Nanobody design against an Archaeoglobales phage head-tail adaptor

The target is a phage head-tail adaptor from Archaeoglobales, or possibly one domain of it.

Target sequence: MSFEHILEKRGYPVQIIKIQEVNNNGIIQRTESDPIQTKAIVQSLSKEELTYWRDLGYAKVQLKAYFRPDESIDVGDMVEIDGKRYHIKTFENHTAVGINGYKVAILGEEHDG

Starting nanobody, numbered sequentially like the target: QVQLQESGGGLVQPGGSLRLSCAASGSLFSLYVMGWYRQDPGKGRELVALIRPDGRTRYAGSVKGRFTISRDNAKNTVYLEMSSLKPEDTAVYYCNAVDPGSLFGFRGFWGQGTQVTVSS

Predicted starting complex, target first:
Amino acid sequence: MSFEHILEKRGYPVQIIKIQEVNNNGIIQRTESDPIQTKAIVQSLSKEELTYWRDLGYAKVQLKAYFRPDESIDVGDMVEIDGKRYHIKTFENHTAVGINGYKVAILGEEHDG
Amino acid sequence: QVQLQESGGGLVQPGGSLRLSCAASGSLFSLYVMGWYRQDPGKGRELVALIRPDGRTRYAGSVKGRFTISRDNAKNTVYLEMSSLKPEDTAVYYCNAVDPGSLFGFRGFWGQGTQVTVSS
């Protein structure tokens, strides 16, 4: 079973907004891409998962999203889901039993206050 | 399902060294983020060290430079080399295995713990 098959059945429409920040002599210049339409499997983080991520320094994370392994995402990019924007706080390439690779991104608010 | 068994704890003098081992049973050890946590009586569990499947590591500030986590995927075993031990390192040490990216739900597994006591 491939991740593409699972994404076809369980995927949810999301938009990726690529963020480029350039530090030019102490001045941060930020640009946003046009939204990129794609699909992801989106899940809320459980209480146990929130504890795990908090122990790793991620206190304001809310969701995880699973993307195709070739999806162009980076830390700091945004994912828009139902009109609400989240930042990609971290992501990893991942493999699971019987499934080819995918990316798993942890999404949350811009500040971990 | 993963079962974890720690070993290597004991009594040691300040400045001493110990090596903890955690043997995992079950398949797919190579997919888990492995970790060591510790707990004083009456306190919450705190992270000591993590090692990802790709070998990247993370340490709590209090142990950085003194402890080293490693893994041997062929033996399904994770290790914690502890050196320059201090009385404040006294705790029960727990092995942890997590697949944080599983599509089939979050799965975390814990060992039973091994006591480390650092005292004169």

Structures and effects on binding are all computed, and none has been tested experimentally.

Following Leu50→Met + Gly101→Leu + Phe106→Met, the binder is predicted to bind less tightly than its parent, the starting design. Neither settles into a reliable pose, so no contacts explain the difference. The starting design remains the parent.

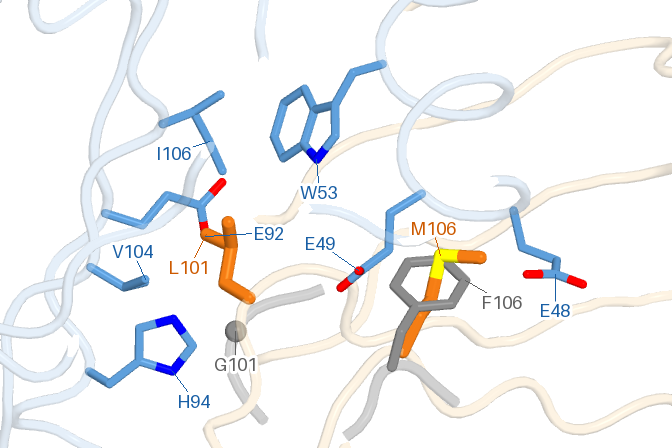
Gly101→Leu and Phe106→Met near target Glu48, Glu49, Trp53 and His94, with old side chains gray, new ones orange and target residues blue. The close-ups each come from a single predicted structure, whose polar contacts are dashed; the description keeps to bonds found in a majority of the models.

Under Pro100→Trp + Leu103→Ile, predicted binding is far better, and CDR3 takes up a defined pose. Binder Trp100 packs against target Tyr52, Trp53, Glu92, Val104 and Ile106, and its backbone hydrogen bonds to target Lys64. Binder Ile103 meets target Phe3, Ile6, Tyr66 and Tyr102, with a backbone hydrogen bond to the last. Both plausibly suit these largely aromatic and aliphatic surfaces, though their contributions cannot be separated here. This becomes the parent.

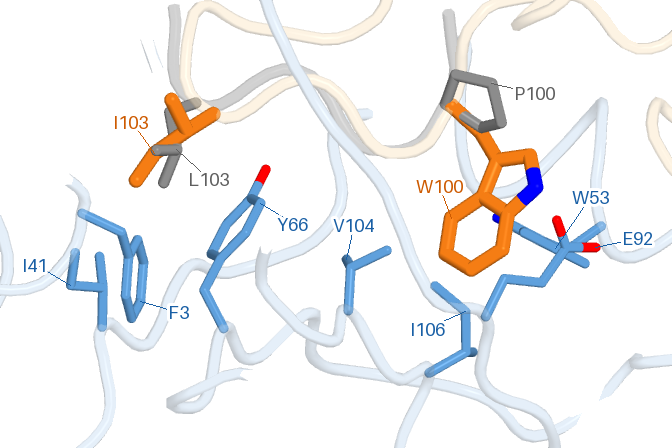
Pro100→Trp and Leu103→Ile among target Phe3, Trp53, Tyr66, Val104 and Ile106.

Predicted affinity following Val33→Thr is about maintained. In CDR1, valine grazes target Tyr52, and the similarly shaped threonine only brushes Tyr52 and Glu92. Binder Arg52 and Arg56 gain hydrogen bonds to target Thr90 and the Phe91 backbone, respectively, without evident benefit. The parent stays.

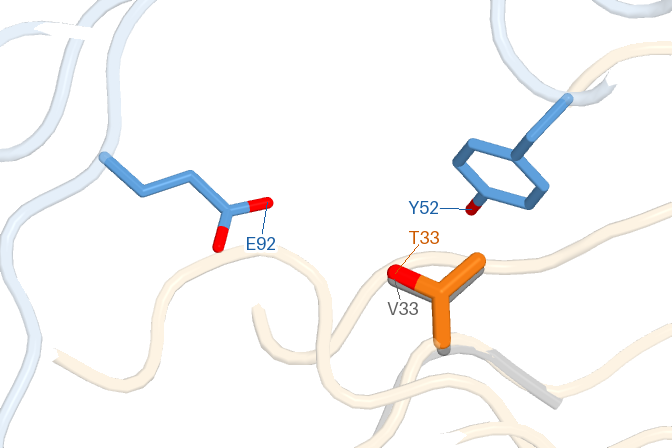
Val33→Thr beside target Tyr52 and Glu92.

The computed outcome for Trp100→Val + Gly101→Ala + Phe104→Leu is a large loss, with no dependable pose. In the parent, binder Trp100 spans a broad patch, Gly101 makes a backbone hydrogen bond to target Tyr102, and Phe104 rests on target Ala96 and Ile99. Shrinking both aromatics probably removes too much packing. The parent is kept.

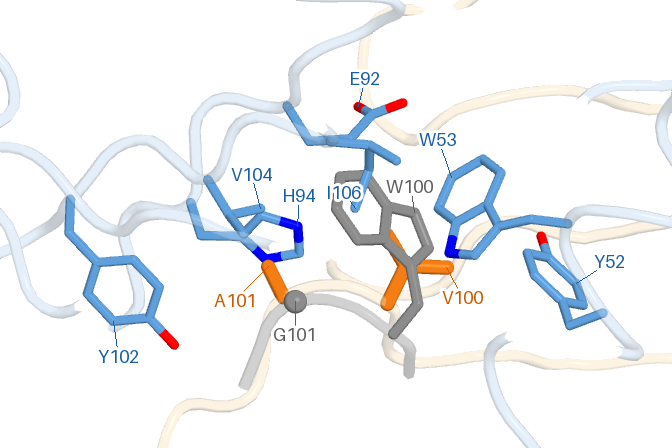
Trp100→Val and Gly101→Ala near target Tyr52, Trp53, His94 and Tyr102.

Introduce Gly101→Ala alone and the models show no real shift in binding. Alanine keeps the backbone bond to target Tyr102 and adds packing on target His94, while binder Asp99 loses its hydrogen bond to that histidine, perhaps an even trade. The previous loss therefore points toward the aromatic replacements. Gly101 stays.

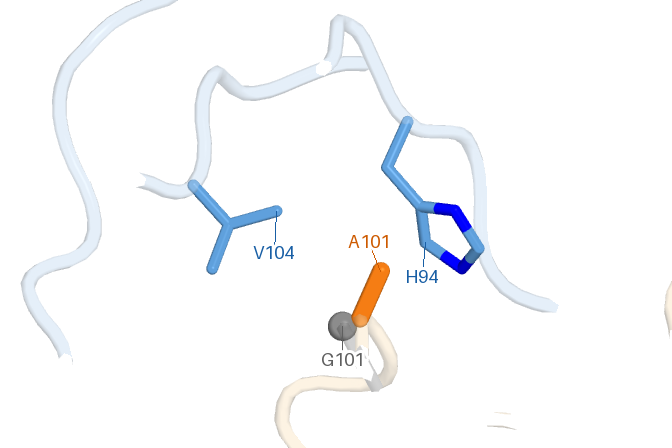
Gly101→Ala beside target His94 and Val104.

It would seem that Val33→Pro leaves predicted affinity lower. Proline, like valine, only skims target Tyr52, and binder Arg52 even gains a hydrogen bond to target Tyr58. The contacts do not explain the decline, though proline may strain the backbone. The parent is unchanged.

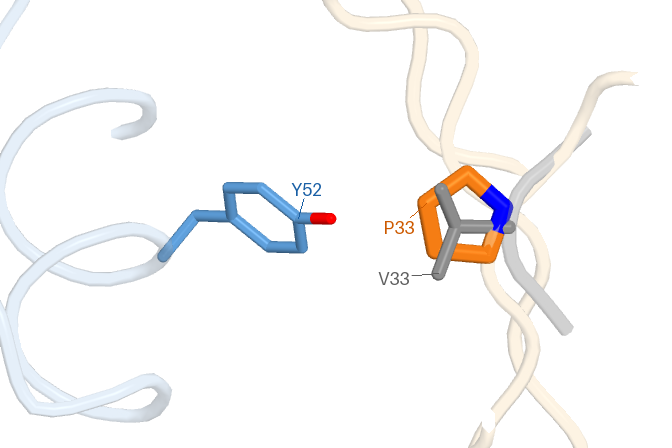
Val33→Pro beside target Tyr52.

Following Leu31→Gly, the binder is expected to bind more tightly. This CDR1 leucine makes only glancing contact with target His94 and Thr95, and glycine makes no lasting contact. There is little packing to lose, but nothing in the contacts accounts for a gain. The mutation is carried into the new parent.

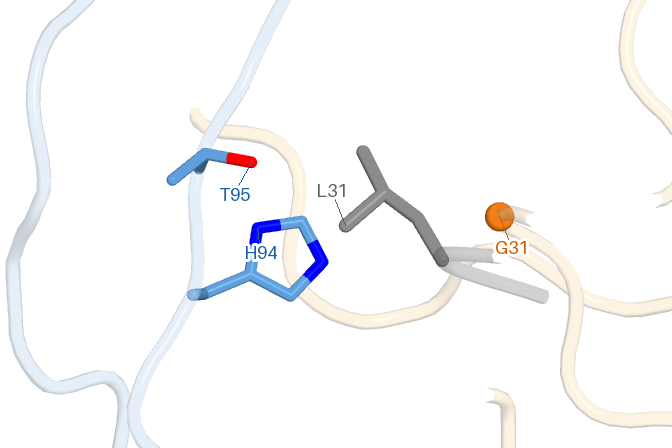
Leu31→Gly near target His94 and Thr95.

Under Trp100→Val + Ile103→Leu, modeled binding is far worse and the pose becomes uncertain. Valine cannot cover tryptophan's footprint, which includes target Tyr52, Trp53 and Ile106. Leucine branches differently from the isoleucine that fits against target Phe3, Tyr66 and Tyr102. Either change could matter, and neither is kept.

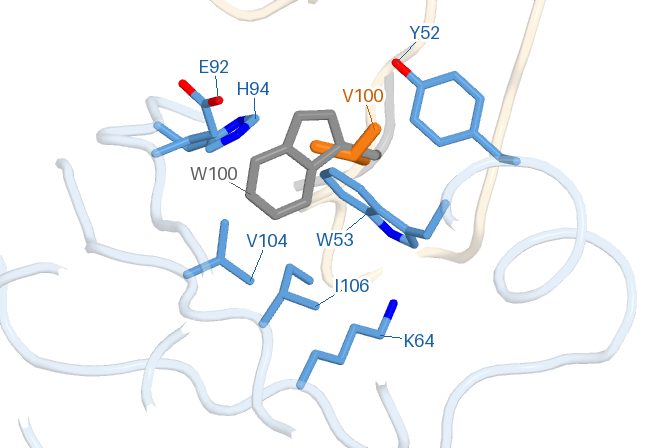
Trp100→Val among target Tyr52, Trp53, Lys64, Val104 and Ile106.

Predicted affinity following Arg52→Trp + Arg56→Pro + Phe106→Asp decreases sharply, and no clear pose remains. In the parent, the CDR2 arginines do little: Arg52 grazes target Glu92 and Arg56 has no steady partner. Binder Phe106, however, packs on target Glu48, Glu49 and Tyr52. Aspartate would bring negative charge to those glutamates, a likely but unisolated cause. The parent stands.

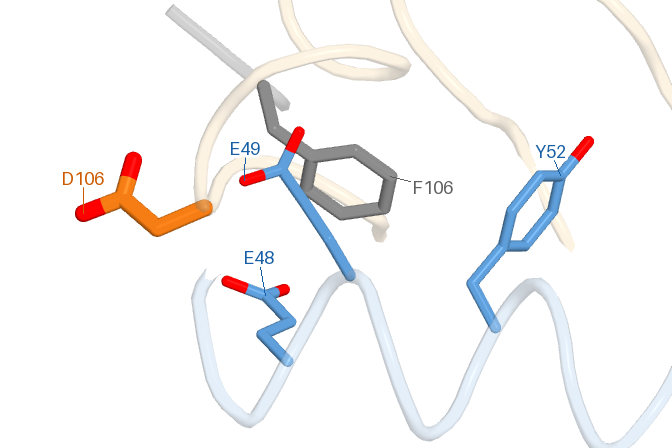
Phe106→Asp, laid onto the parent's pose, beside target Glu48, Glu49 and Tyr52.

The predicted outcome for Gly108→Leu is a wash. At this CDR3 position, glycine scarcely reaches target Glu48 and leucine packs against it, while binder Trp100 adds contact with target Phe91. Nonpolar bulk beside a charged residue apparently earns little. The parent keeps Gly108.

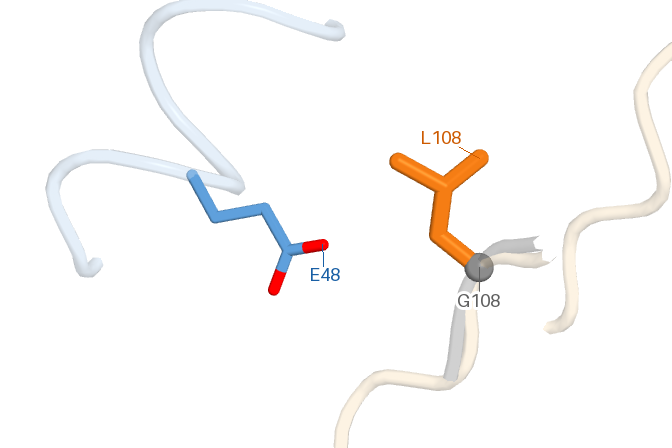
Gly108→Leu beside target Glu48.

Introduce Arg56→Trp and what you get is essentially no shift in computed binding. Neither side chain holds a contact with the target from this CDR2 position, which probably explains why so different a residue is tolerated. The parent is retained.

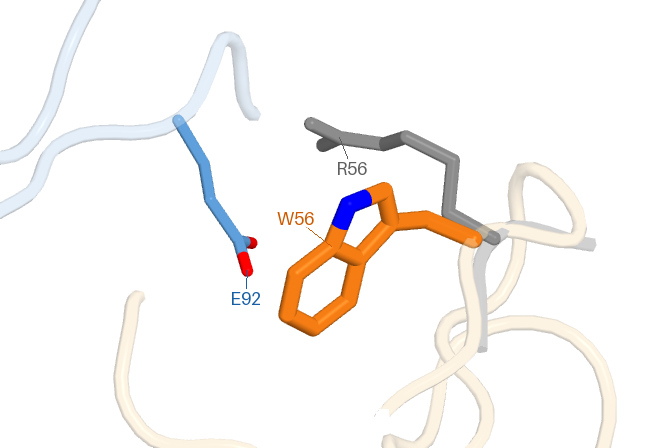
Arg56→Trp with target Glu92.

It would seem that Asp99→Asn + Trp100→Ile + Phe106→His leaves predicted affinity much lower, without a trustworthy pose. The mutations alter the binder's hydrogen bond partner for target His94, shrink its broadest packing residue, and put a more polar ring against target Glu48, Glu49 and Tyr52. Losing tryptophan is again a suspect, though not a proven one. None is adopted.

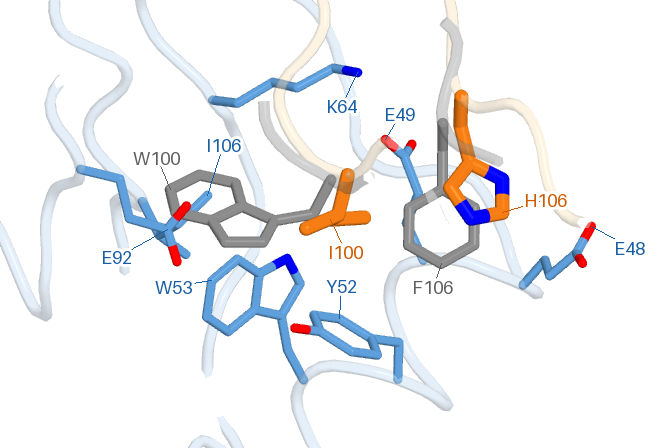
Trp100→Ile and Phe106→His near target Glu48, Glu49, Tyr52, Trp53 and Ile106.

Following Phe104→Tyr, the binder is predicted to bind less tightly. Tyrosine preserves the packing on target Ala96 and Ile99 and adds a hydrogen bond to the target Val97 backbone, while binder Arg52 gains one to target Thr90. The contacts alone do not explain the loss; the hydroxyl may cost more to desolvate than its bond repays. Phe104 stays.

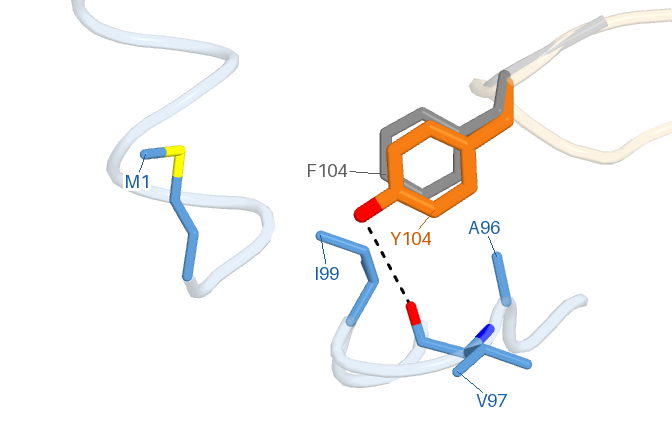
Phe104→Tyr near target Ala96, Val97 and Ile99.

Under Ile103→Gln, predicted binding is far worse and the pose is no longer well defined. Isoleucine packs among target Phe3, Tyr66 and Tyr102, where a flexible polar amide is probably a poor substitute. This single mutation shows how heavily the modeled interface depends on binder position 103. The parent is unchanged.

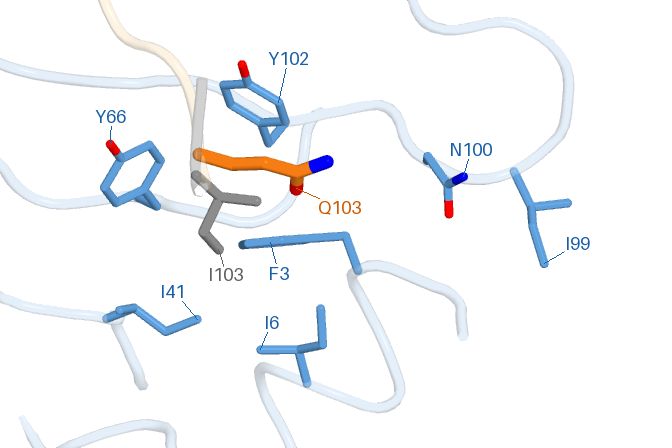
Ile103→Gln among target Phe3, Ile6, Ile41, Tyr66 and Tyr102.

Computed affinity following Phe104→Ile + Phe106→Met decreases greatly. Binder Met106 still packs on target Glu48, Glu49 and Tyr52, but Ile104 loses phenylalanine's hold on target Ala96 and Ile99. A hydrogen bond from binder Arg52 to target Thr90 and packing of binder Trp100 on target Lys64 do not compensate. The shorter reach at position 104 is the more visible defect, although methionine may contribute. The parent stays.

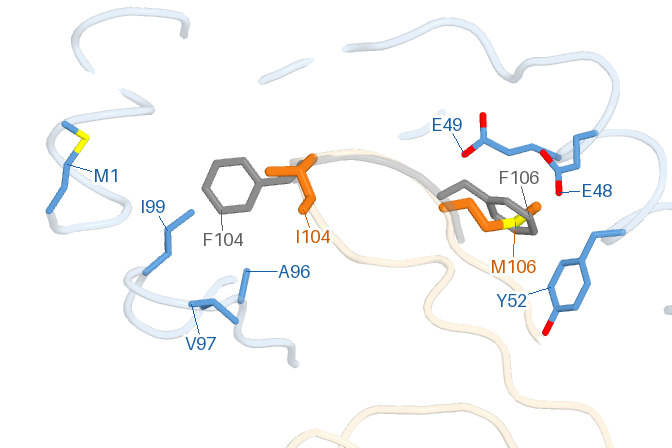
Phe104→Ile and Phe106→Met near target Glu48, Glu49, Tyr52, Ala96 and Ile99.

The predicted outcome for Gly31→Leu + Val33→Thr + Gly108→Arg is a gain. The restored binder Leu31 now packs on target His94 and Thr95. Binder Thr33 packs against and hydrogen bonds to target Tyr52, which valine only grazed, and binder Arg108 turns a faint contact with target Glu48 into a salt bridge. Target Asp55 gains a hydrogen bond from framework Tyr37 and packing from binder Leu47 and Leu50, while binder Arg58 loses its bond to the target Leu56 backbone. Earlier, threonine alone was neutral and removing Leu31 helped, so these residues may depend on their context, and none can take sole credit. This becomes the parent.

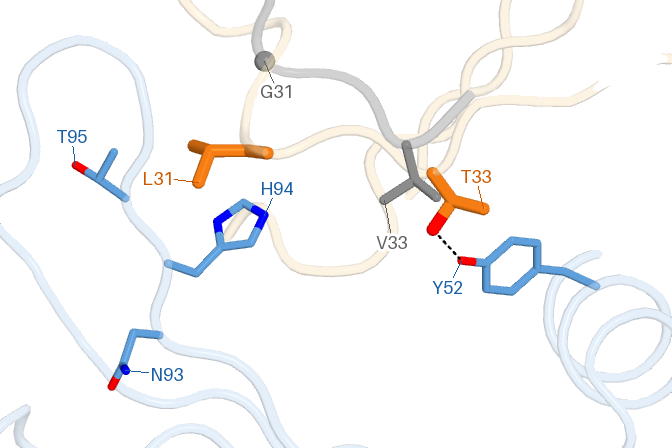
Gly31→Leu and Val33→Thr near target Tyr52, His94 and Thr95.

Introduce Leu50→Arg and the models give a steep decline in binding. This CDR2 leucine packs on target Asp55 and Leu56, whereas arginine touches only Leu56 and forms no salt bridge with the aspartate. The pose shifts: binder Ile103 gains target Phe3, but binder Thr33 loses target Tyr52 and binder Tyr37 loses its bond to Asp55. The long, charged side chain probably does not fit. Leu50 is retained.

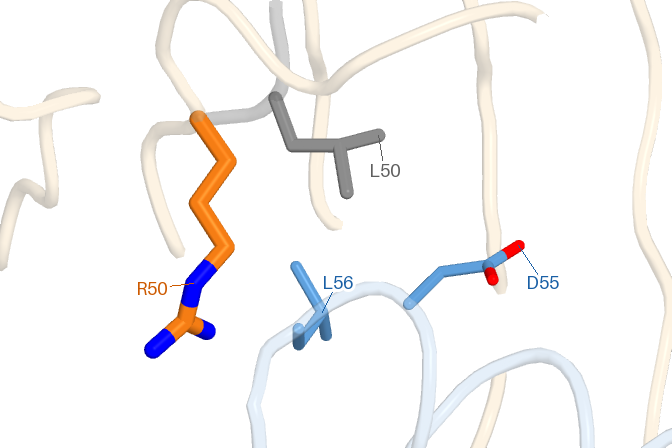
Leu50→Arg beside target Asp55 and Leu56.

It would seem that Ser102→Gly + Ile103→Leu + Arg108→Phe leaves predicted affinity far lower. Binder positions 102 and 103 keep their backbone bonds to target Tyr66 and Tyr102, but leucine trades packing on Tyr102 for target Ile6. Binder Phe108 rests on target Tyr52, giving up the salt bridge to Glu48. Binder Thr33 and Tyr37 again lose their bonds, and new contacts from binder Leu28, Arg52 and Arg56 do not make up for it. The cause cannot be assigned to one mutation, and the parent stands.

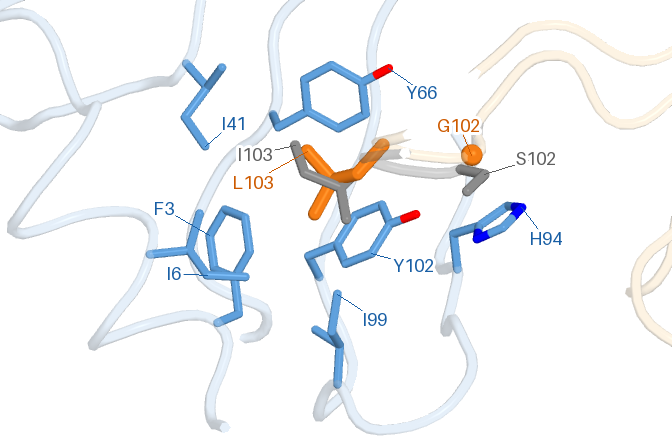
Ser102→Gly and Ile103→Leu near target Ile6, Ile41, Tyr66 and Tyr102.

The best design is the parent formed by Gly31→Leu + Val33→Thr + Gly108→Arg. It differs from the start by Val33→Thr + Pro100→Trp + Leu103→Ile + Gly108→Arg, has a confidently modeled interface, and is predicted to bind far better.

Final sequence: QVQLQESGGGLVQPGGSLRLSCAASGSLFSLYTMGWYRQDPGKGRELVALIRPDGRTRYAGSVKGRFTISRDNAKNTVYLEMSSLKPEDTAVYYCNAVDWGSIFGFRRFWGQGTQVTVSS

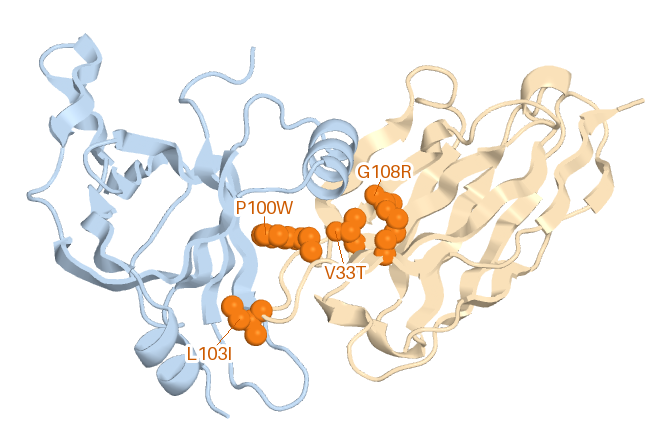
The whole final complex, with the target pale blue, the binder pale orange and side chains that differ from the start as orange spheres.

The predictions favor a binder whose CDR3 carries the interface through well-fitted nonpolar side chains. They favor tryptophan at binder position 100 against target Tyr52, Trp53, Val104 and Ile106, and isoleucine at 103 against target Ile41, Tyr66 and Tyr102. Phenylalanine suits position 104, on target Ala96 and Ile99, and position 106, beside target Glu48, Glu49 and Tyr52, though 106 is never varied alone. Backbone hydrogen bonds from this loop reach target Lys64, Tyr66 and Tyr102.

Around that core, the favored design pairs binder Arg108 with target Glu48, Thr33 with target Tyr52, Asp99 with target His94, and Arg52 with target Glu92. Binder Tyr37 and a compact Leu50 meet target Asp55. Binder position 56 tolerates tryptophan and 101 tolerates alanine, while the preference at 31 appears to depend on context.

The models argue against glutamine at binder position 103, tyrosine at 104, arginine at 50 and proline at 33. Combinations that shrink Trp100 or Phe104, return Ile103 to leucine, or place an acid at 106 also fare poorly. An added hydrogen bond or a nearby opposite charge does not by itself improve predicted binding.